Recognition of a Synechococcus DUF2555 protein by a minibinder

The target is a small DUF2555 domain-containing protein from Synechococcus, or possibly one domain of it.

Target sequence: MSEPVAISESILAAHTEDSVAALAQRLDADDYANPFDSLNDWHLMRALAIHRPDLVRPYVHLVDQEPFDEE

The binder is a helical miniprotein of 93 residues.

Starting design: PSAADAIYARLARRAGAGGGGLLALIKRLLKKFRRRTNKLVRLILAGDEEADEFELDLEDEVDEDDEDMQEFVAELRRRFRFYKAEYKALKRA

The two are predicted to dock like this:
Amino acid sequence: MSEPVAISESILAAHTEDSVAALAQRLDADDYANPFDSLNDWHLMRALAIHRPDLVRPYVHLVDQEPFDEE
Amino acid sequence: PSAADAIYARLARRAGAGGGGLLALIKRLLKKFRRRTNKLVRLILAGDEEADEFELDLEDEVDEDDEDMQEFVAELRRRFRFYKAEYKALKRA
């Protein structure tokens, strides 16, 4: 069931090195059956890069590889 | 199943029936979604009020007569708004 995932501070605080590594593996594999699930994982990593940068430093390239909006 | 699951199931069936251009279009829309989100986050973190009116702009990418793709774009727009609210709440914390 693909619904948007909350990225609240409490949800982000619950993440650990292990859960982030699993998230990174899913993003790197990029073999989602439903693209909306890939957007959920992507936004979670982006939010963690803002709120928990120390935790996601090895993986932030997975969300920084998208070029900025051309504006 | 959610509306998003139903929308994509219809598109996936069309793509499997030899709609390779359809799959490429979907990937392009997802890439633009991610690019627009990165810009949105930069605006929010900078405290730029332009973020409030910054929206996903996909109307030129999809045939207005393609109802399945129009529903897909509508769902992307809904998620963009959802994540915008989440990022704004996160910045305030």
């Amino acid at each position: 069931m693909s619904e948007p995932v909350a990225i609240s501070e409490s949800i982000l605080a619950a993440h650990t090195e292990d859960s982030v590594a699993a998230l990174a593996q899913r993003l790197d594999a990029d073999d989602y059956a439903n693209p909306f699930d890939s957007l959920n994982d992507w936004h979670l990593m982006r939010a963690l890069a803002i709120h928990r940068p120390d935790l996601v430093r090895p993986y932030v390239h997975l969300v920084d590889q998208e070029p900025f909006d051309e504006e | 199943p959610s509306a998003a699951d139903a929308i994509y199931a219809r598109l996936a069936r069309r793509a499997g029936a030899g709609g390779g251009g359809l799959l490429a279009l979907i990937k392009r829309l997802l890439k633009k979604f991610r690019r627009r989100t990165n810009k949105l986050v930069r605006l929010i973190l900078a405290g730029d009020e332009e973020a409030d009116e910054f929206e996903l702009d996909l109307e030129d990418e999809v045939d207005e007569d393609d109802e399945d793709m129009q529903e897909f774009v509508a769902e992307l727009r809904r998620r963009f708004r959802f994540y915008k609210a989440e990022y704004k709440a996160l910045k305030r914390a």

The site on the target comprises an N-terminal loop from Met1 to Ser8, a helical surface bearing Phe36, Trp42, His43, Arg46, Ala47 and Ile50, and an acidic C-terminal loop. The binder meets it mainly with helices 2 and 4. All structures and binding outcomes here are computed predictions, and none is measured by experiment. Each trial edits the best design so far, the incumbent, and is compared with it.

The first trial changes binder Arg78 to Ile, in helix 4, and computed binding is essentially unchanged. Arginine forms a salt bridge with the target's Glu3, whereas isoleucine has no lasting contact. The bridge appears dispensable, though new hydrogen bonds from binder Arg79 and Tyr83 to the target backbone may compensate. The incumbent stands.

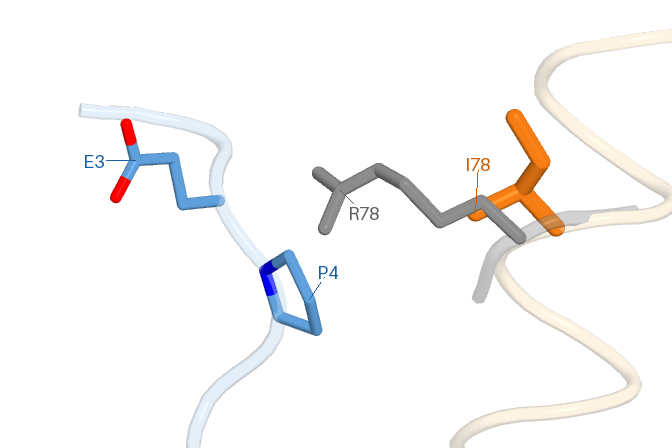
Arg78 to Ile beside target Glu3 and Pro4, with the old side chain gray, the new one orange and target residues blue. The close-ups each come from a single predicted structure, whose polar contacts are dashed; only those that persist from model to model count as bonds in the text.

Binder Lys31 to Leu, in helix 2, has a neutral predicted effect and is not kept. Lysine only grazes the target's Glu66 and leucine only grazes its Gln65, so little is given up or gained.

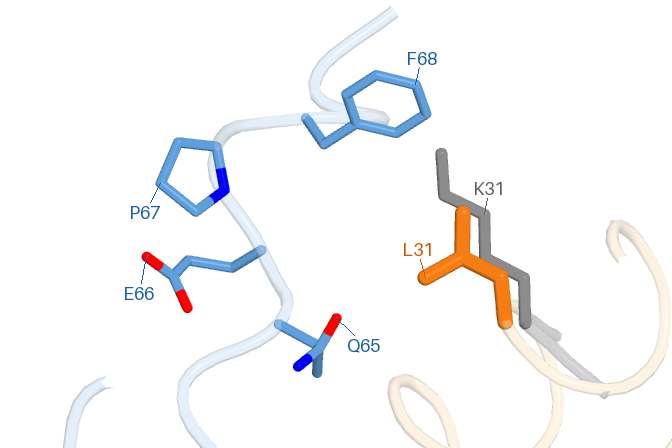
Lys31 to Leu near target Gln65, Glu66, Pro67 and Phe68.

With binder Thr37 to Ile, also in helix 2, computed binding holds level. Threonine rests against the target's Trp42 and His43. The more hydrophobic isoleucine touches only Trp42, while binder Glu86 picks up a hydrogen bond to His43. Threonine stays.

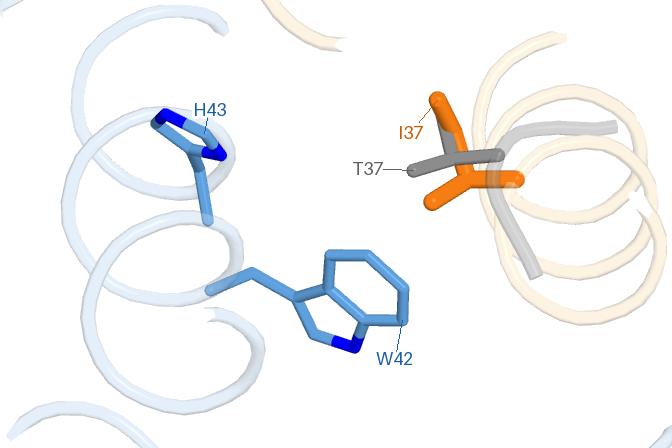
Thr37 to Ile with target Trp42 and His43.

Binder Arg79 to Phe, in helix 4, is favored by the calculation and gives a new incumbent. Arginine lies against the target's Glu3, Pro4 and Phe36 and hydrogen-bonds to its Asn40 and Ser2 backbone. Phenylalanine keeps the packing without those bonds. An aromatic ring plausibly suits the proline and phenylalanine around it, though the contacts alone do not explain the gain.

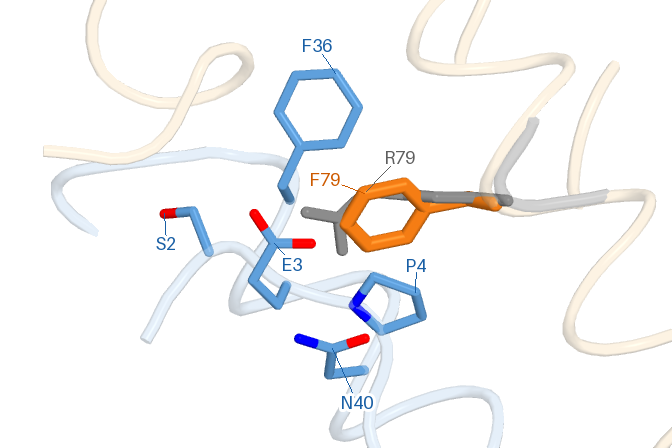
Arg79 to Phe among target Ser2, Glu3, Pro4, Phe36 and Asn40.

The next trial combines binder Phe33 to Tyr, Tyr83 to Gln, Lys84 to Arg and Glu86 to Val, and the predicted effect is positive. In helix 2, Tyr33 retains contact with the target's Leu39 and His43 and adds a hydrogen bond to His43. In helix 4, Gln83 holds on to target His43 and the Val5 backbone but lets go of Pro4, Ile7 and Asn40. Val86 offers the target's Ile7 a nonpolar partner at the cost of a backbone hydrogen bond, and position 84 has no stable contact either way. All four edits are carried forward, and none can be credited alone.

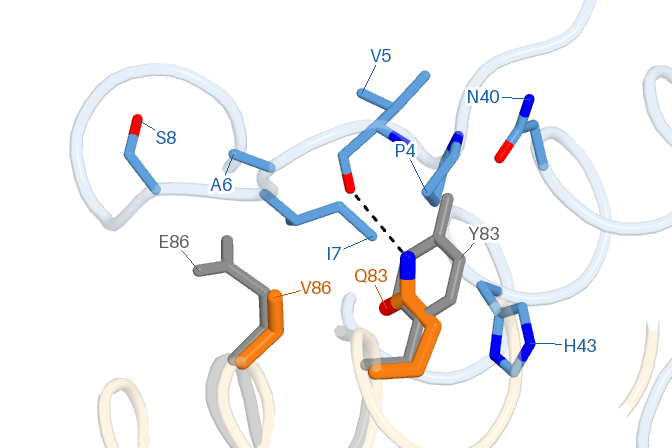
Tyr83 to Gln and Glu86 to Val, with target Pro4 through Ser8, Asn40 and His43.

Changing binder Lys31 to Arg leaves computed binding about where it was. Lysine now brushes the target's Gln65, and arginine merely brushes its Asp69, forming no salt bridge. The position again seems peripheral, and lysine remains.

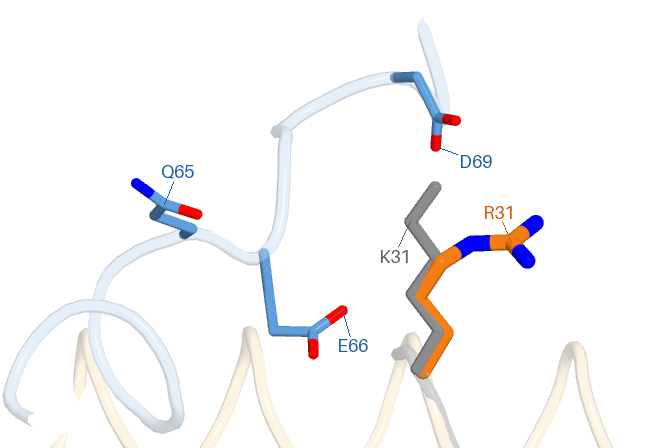
Lys31 to Arg near target Gln65, Glu66 and Asp69.

Binder Asp5 to Ser, Leu76 to Glu, Phe79 to Tyr and Tyr87 to Leu together are strongly disfavored by the calculation. No reliable complex is predicted, so only the old contacts are known. Asp5, in helix 1, hydrogen-bonds to the target's Ser2 and Asn34, while Leu76 and Phe79 cover its Phe36. Tyr87, in helix 4, hydrogen-bonds to target His43 and lies against Arg46, Ala47 and Ile50. Placing a charge beside Phe36 or removing the ring at 87 could each be costly, but the causes cannot be separated. The set is discarded.

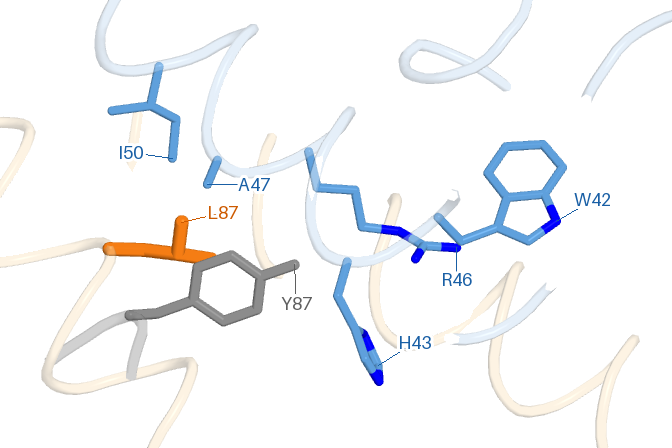
Tyr87 to Leu with target Trp42, His43, Arg46, Ala47 and Ile50.

At the binder's C-terminus, Ala93 to Phe makes no appreciable difference to computed binding. Both side chains touch the target's Glu9, and the larger one finds no further partner. Alanine is retained.

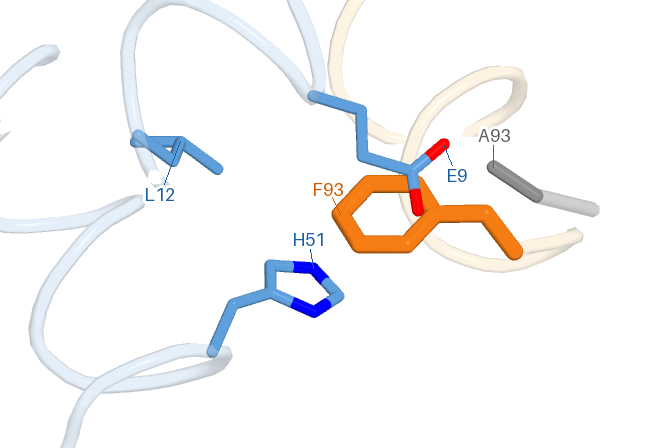
Ala93 to Phe near target Glu9, Leu12 and His51.

When binder Asn38 changes to Glu, in helix 2, computed binding goes down. Asparagine sits against the target's Trp42 and hydrogen-bonds to its Arg46 and Val63 backbone. Glutamate stays on Trp42 and forms a salt bridge with Arg46, but loses the backbone bond and brings its charge close to target Asp64. A neutral amide, which can both donate and accept hydrogen bonds, probably fits this mixed environment better. Asn38 stays.

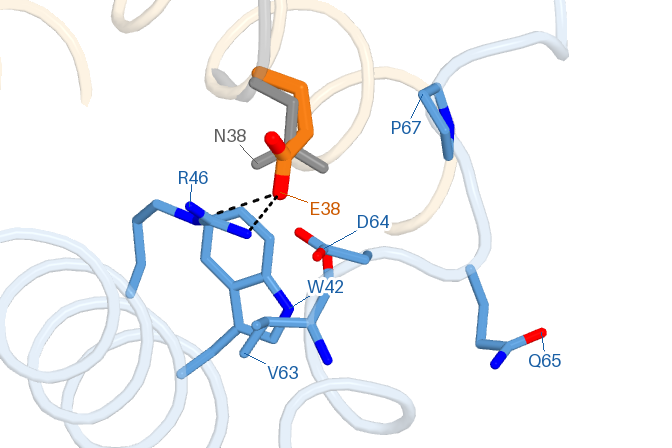
Asn38 to Glu among target Trp42, Arg46, Val63 and Asp64.

For binder Ala4 to Gln, Val41 to Leu, Gln83 to Tyr and Tyr87 to Ile in combination, the predicted effect is strongly negative, and the variant is dropped. It has no dependable placement on the target. In the incumbent, Ala4 fits against the target's Ser2 and Phe36, Val41 against its Arg46 and Ile50, and Gln83 against its His43. Larger side chains might crowd these places, and isoleucine cannot reproduce the ring or hydrogen bond of Tyr87. No single edit can be blamed.

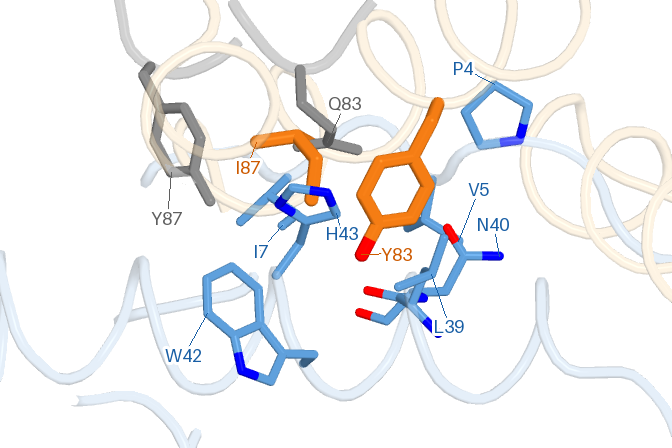
Tyr87 to Ile and Gln83 to Tyr, laid onto the earlier design's pose, with target Pro4, Val5, Ile7, Asn40, Trp42 and His43.

Returning binder Phe79 to Arg has a neutral predicted effect. Arginine keeps the packing and recovers its hydrogen bonds to the target's Asn40 and Ser2 backbone, while the binder's N-terminal residues lose some contact with target Ser2. Phenylalanine remains, but its earlier advantage seems to depend on the surrounding sequence.

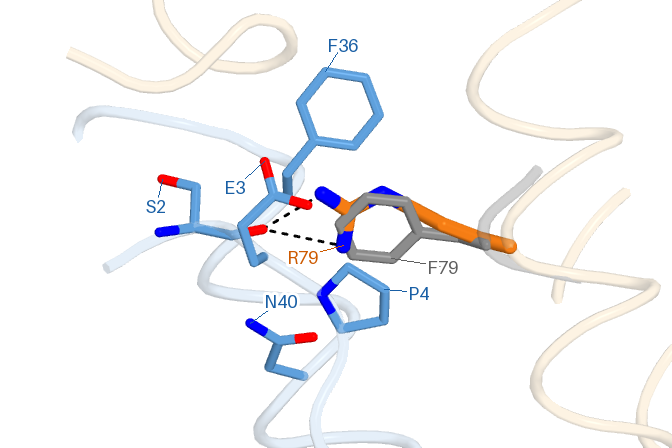
Phe79 to Arg among target Ser2, Glu3, Pro4, Phe36 and Asn40.

Binder Phe79 to His is neither favored nor disfavored by the calculation, and is not adopted. Histidine covers the target's Glu3, Pro4 and Phe36 and adds a hydrogen bond to its Ser2 backbone, which binder Ser2 releases. Phenylalanine, arginine and histidine all offer a flat group and the same packing, which may be the real requirement here.

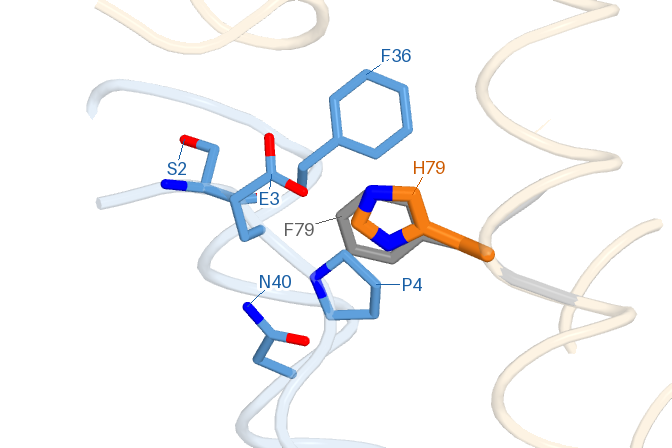
Phe79 to His with target Ser2, Glu3, Pro4, Phe36 and Asn40.

After binder Tyr87 to His, computed binding is about the same. The smaller ring touches only the target's Ala47, giving up Arg46, Ile50 and the hydrogen bond to His43. That bond therefore seems inessential, although the contacts do not explain why so much can be lost so cheaply. Tyrosine is kept.

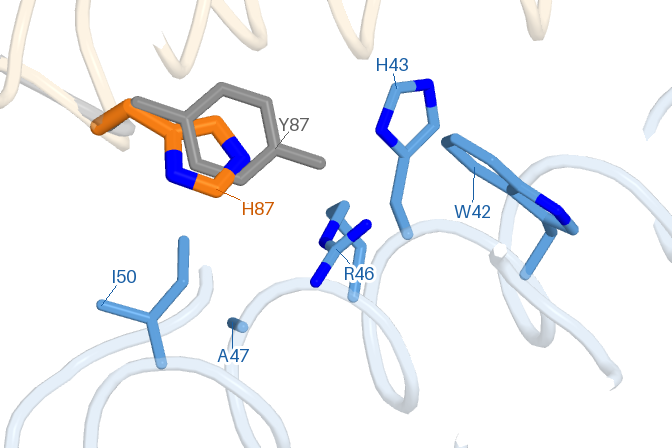
Tyr87 to His with target Trp42, His43, Arg46, Ala47 and Ile50.

Binder Gln83 to Tyr is now tried alone, and computed binding goes up. Both residues touch the target's His43 and hydrogen-bond to its Val5 backbone. Tyrosine also reaches Pro4 and Ile7 and hydrogen-bonds to Asn40, so it probably gains by bridging the target's N-terminal loop and helical surface. This design becomes the incumbent. The result suggests that the earlier group containing Tyr83 to Gln advanced in spite of that edit.

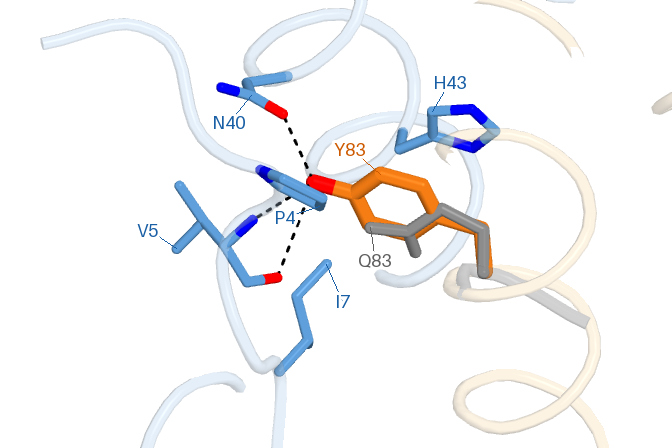
Gln83 to Tyr among target Pro4, Val5, Ile7, Asn40 and His43.

The predicted effect of binder Arg42 to Ile, in helix 2, is negligible. Arginine leans on the target's Pro67, and the shorter isoleucine makes no persistent contact. This loop contact appears to contribute little, and the incumbent is unchanged.

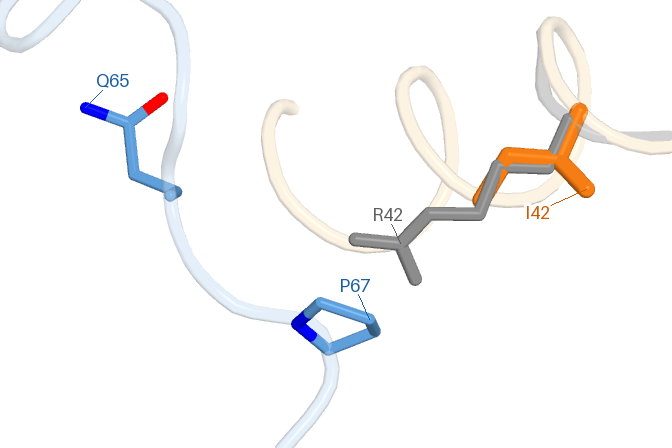
Arg42 to Ile near target Gln65 and Pro67.

Binder Ala3 to Pro, Lys31 to Gln, Phe82 to Tyr and Leu90 to Ile jointly leave computed binding level. Positions 3 and 31 have little or no contact before or after. In helix 4, Tyr82 adds hydrogen bonds to the backbone of the target's Val5 and Ala6. Ile90 keeps target Leu12 but trades Ser8, Glu9 and His51 for Ala47 and Ile50. Gains and losses may cancel, and none of these edits is kept.

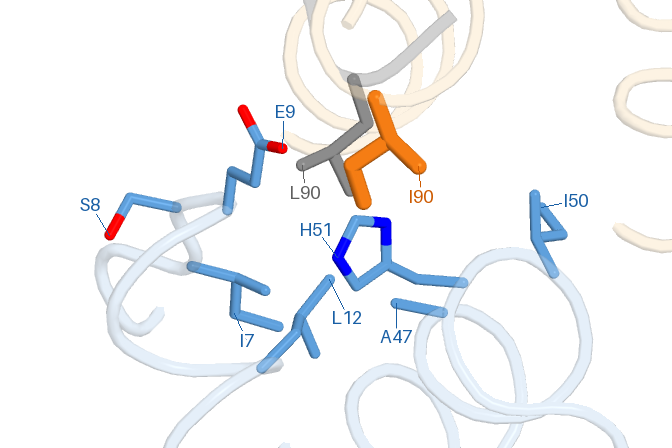
Leu90 to Ile with target Glu9, Leu12, Ala47, Ile50 and His51.

With binder Tyr87 to Glu, computed binding falls sharply, and no credible complex emerges. Tyrosine spans the target's His43, Arg46, Ala47 and Ile50. Since histidine is tolerated, the likely problem is replacing a ring with a carboxylate on a partly nonpolar patch, despite the nearby Arg46. The edit is rejected.

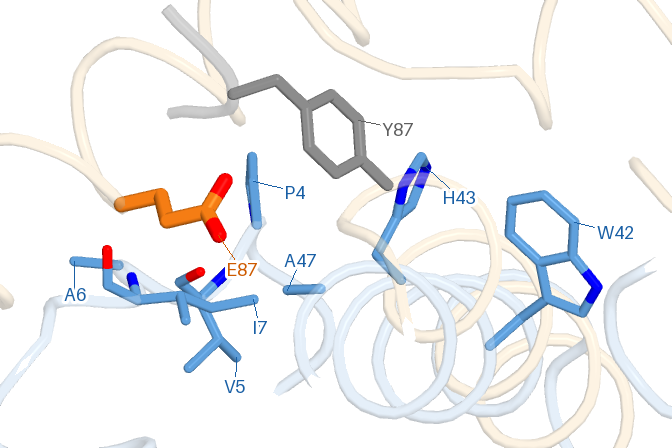
Tyr87 to Glu, laid onto the earlier design's pose, with target Ile7, Trp42, His43 and Ala47.

The best design overall carries Phe33 to Tyr, Arg79 to Phe, Lys84 to Arg and Glu86 to Val, with the original Tyr83 restored. It is strongly favored over the start by the calculation, and its interface is predicted with confidence.

Final design: PSAADAIYARLARRAGAGGGGLLALIKRLLKKYRRRTNKLVRLILAGDEEADEFELDLEDEVDEDDEDMQEFVAELRRFFRFYRAVYKALKRA

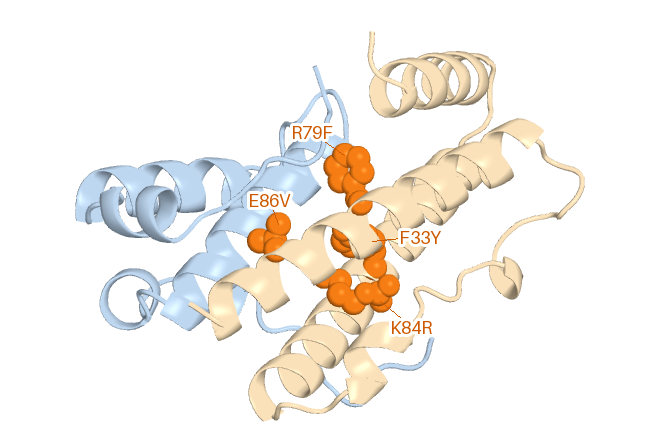
The whole final complex, with the target pale blue, the binder pale orange and side chains that differ from the start as orange spheres.

Against this target, the predictions favor an aromatic-rich face on binder helix 4. Position 83 prefers tyrosine to glutamine, joining the target's Val5 backbone to its Asn40. Position 87 is best left as a ring, tyrosine or histidine, near target Ala47. Position 79 suits a flat group against target Pro4 and Phe36, with phenylalanine ahead of arginine in only one background. In helix 2, position 38 favors a neutral amide between the target's Arg46 and Val63 backbone.

The favored design also covers the target's Phe36 with Phe72 and Leu76, its His43 with Tyr33, its Ile7 with Val86 and its Leu12 with Leu90, though none of these is tested alone. The edits at binder positions 31, 37, 42, 78 and 93 offer no predicted gain. The calculation argues against glutamate at 38 and especially at 87 and, less certainly because other edits accompany them, against leucine or isoleucine at 87.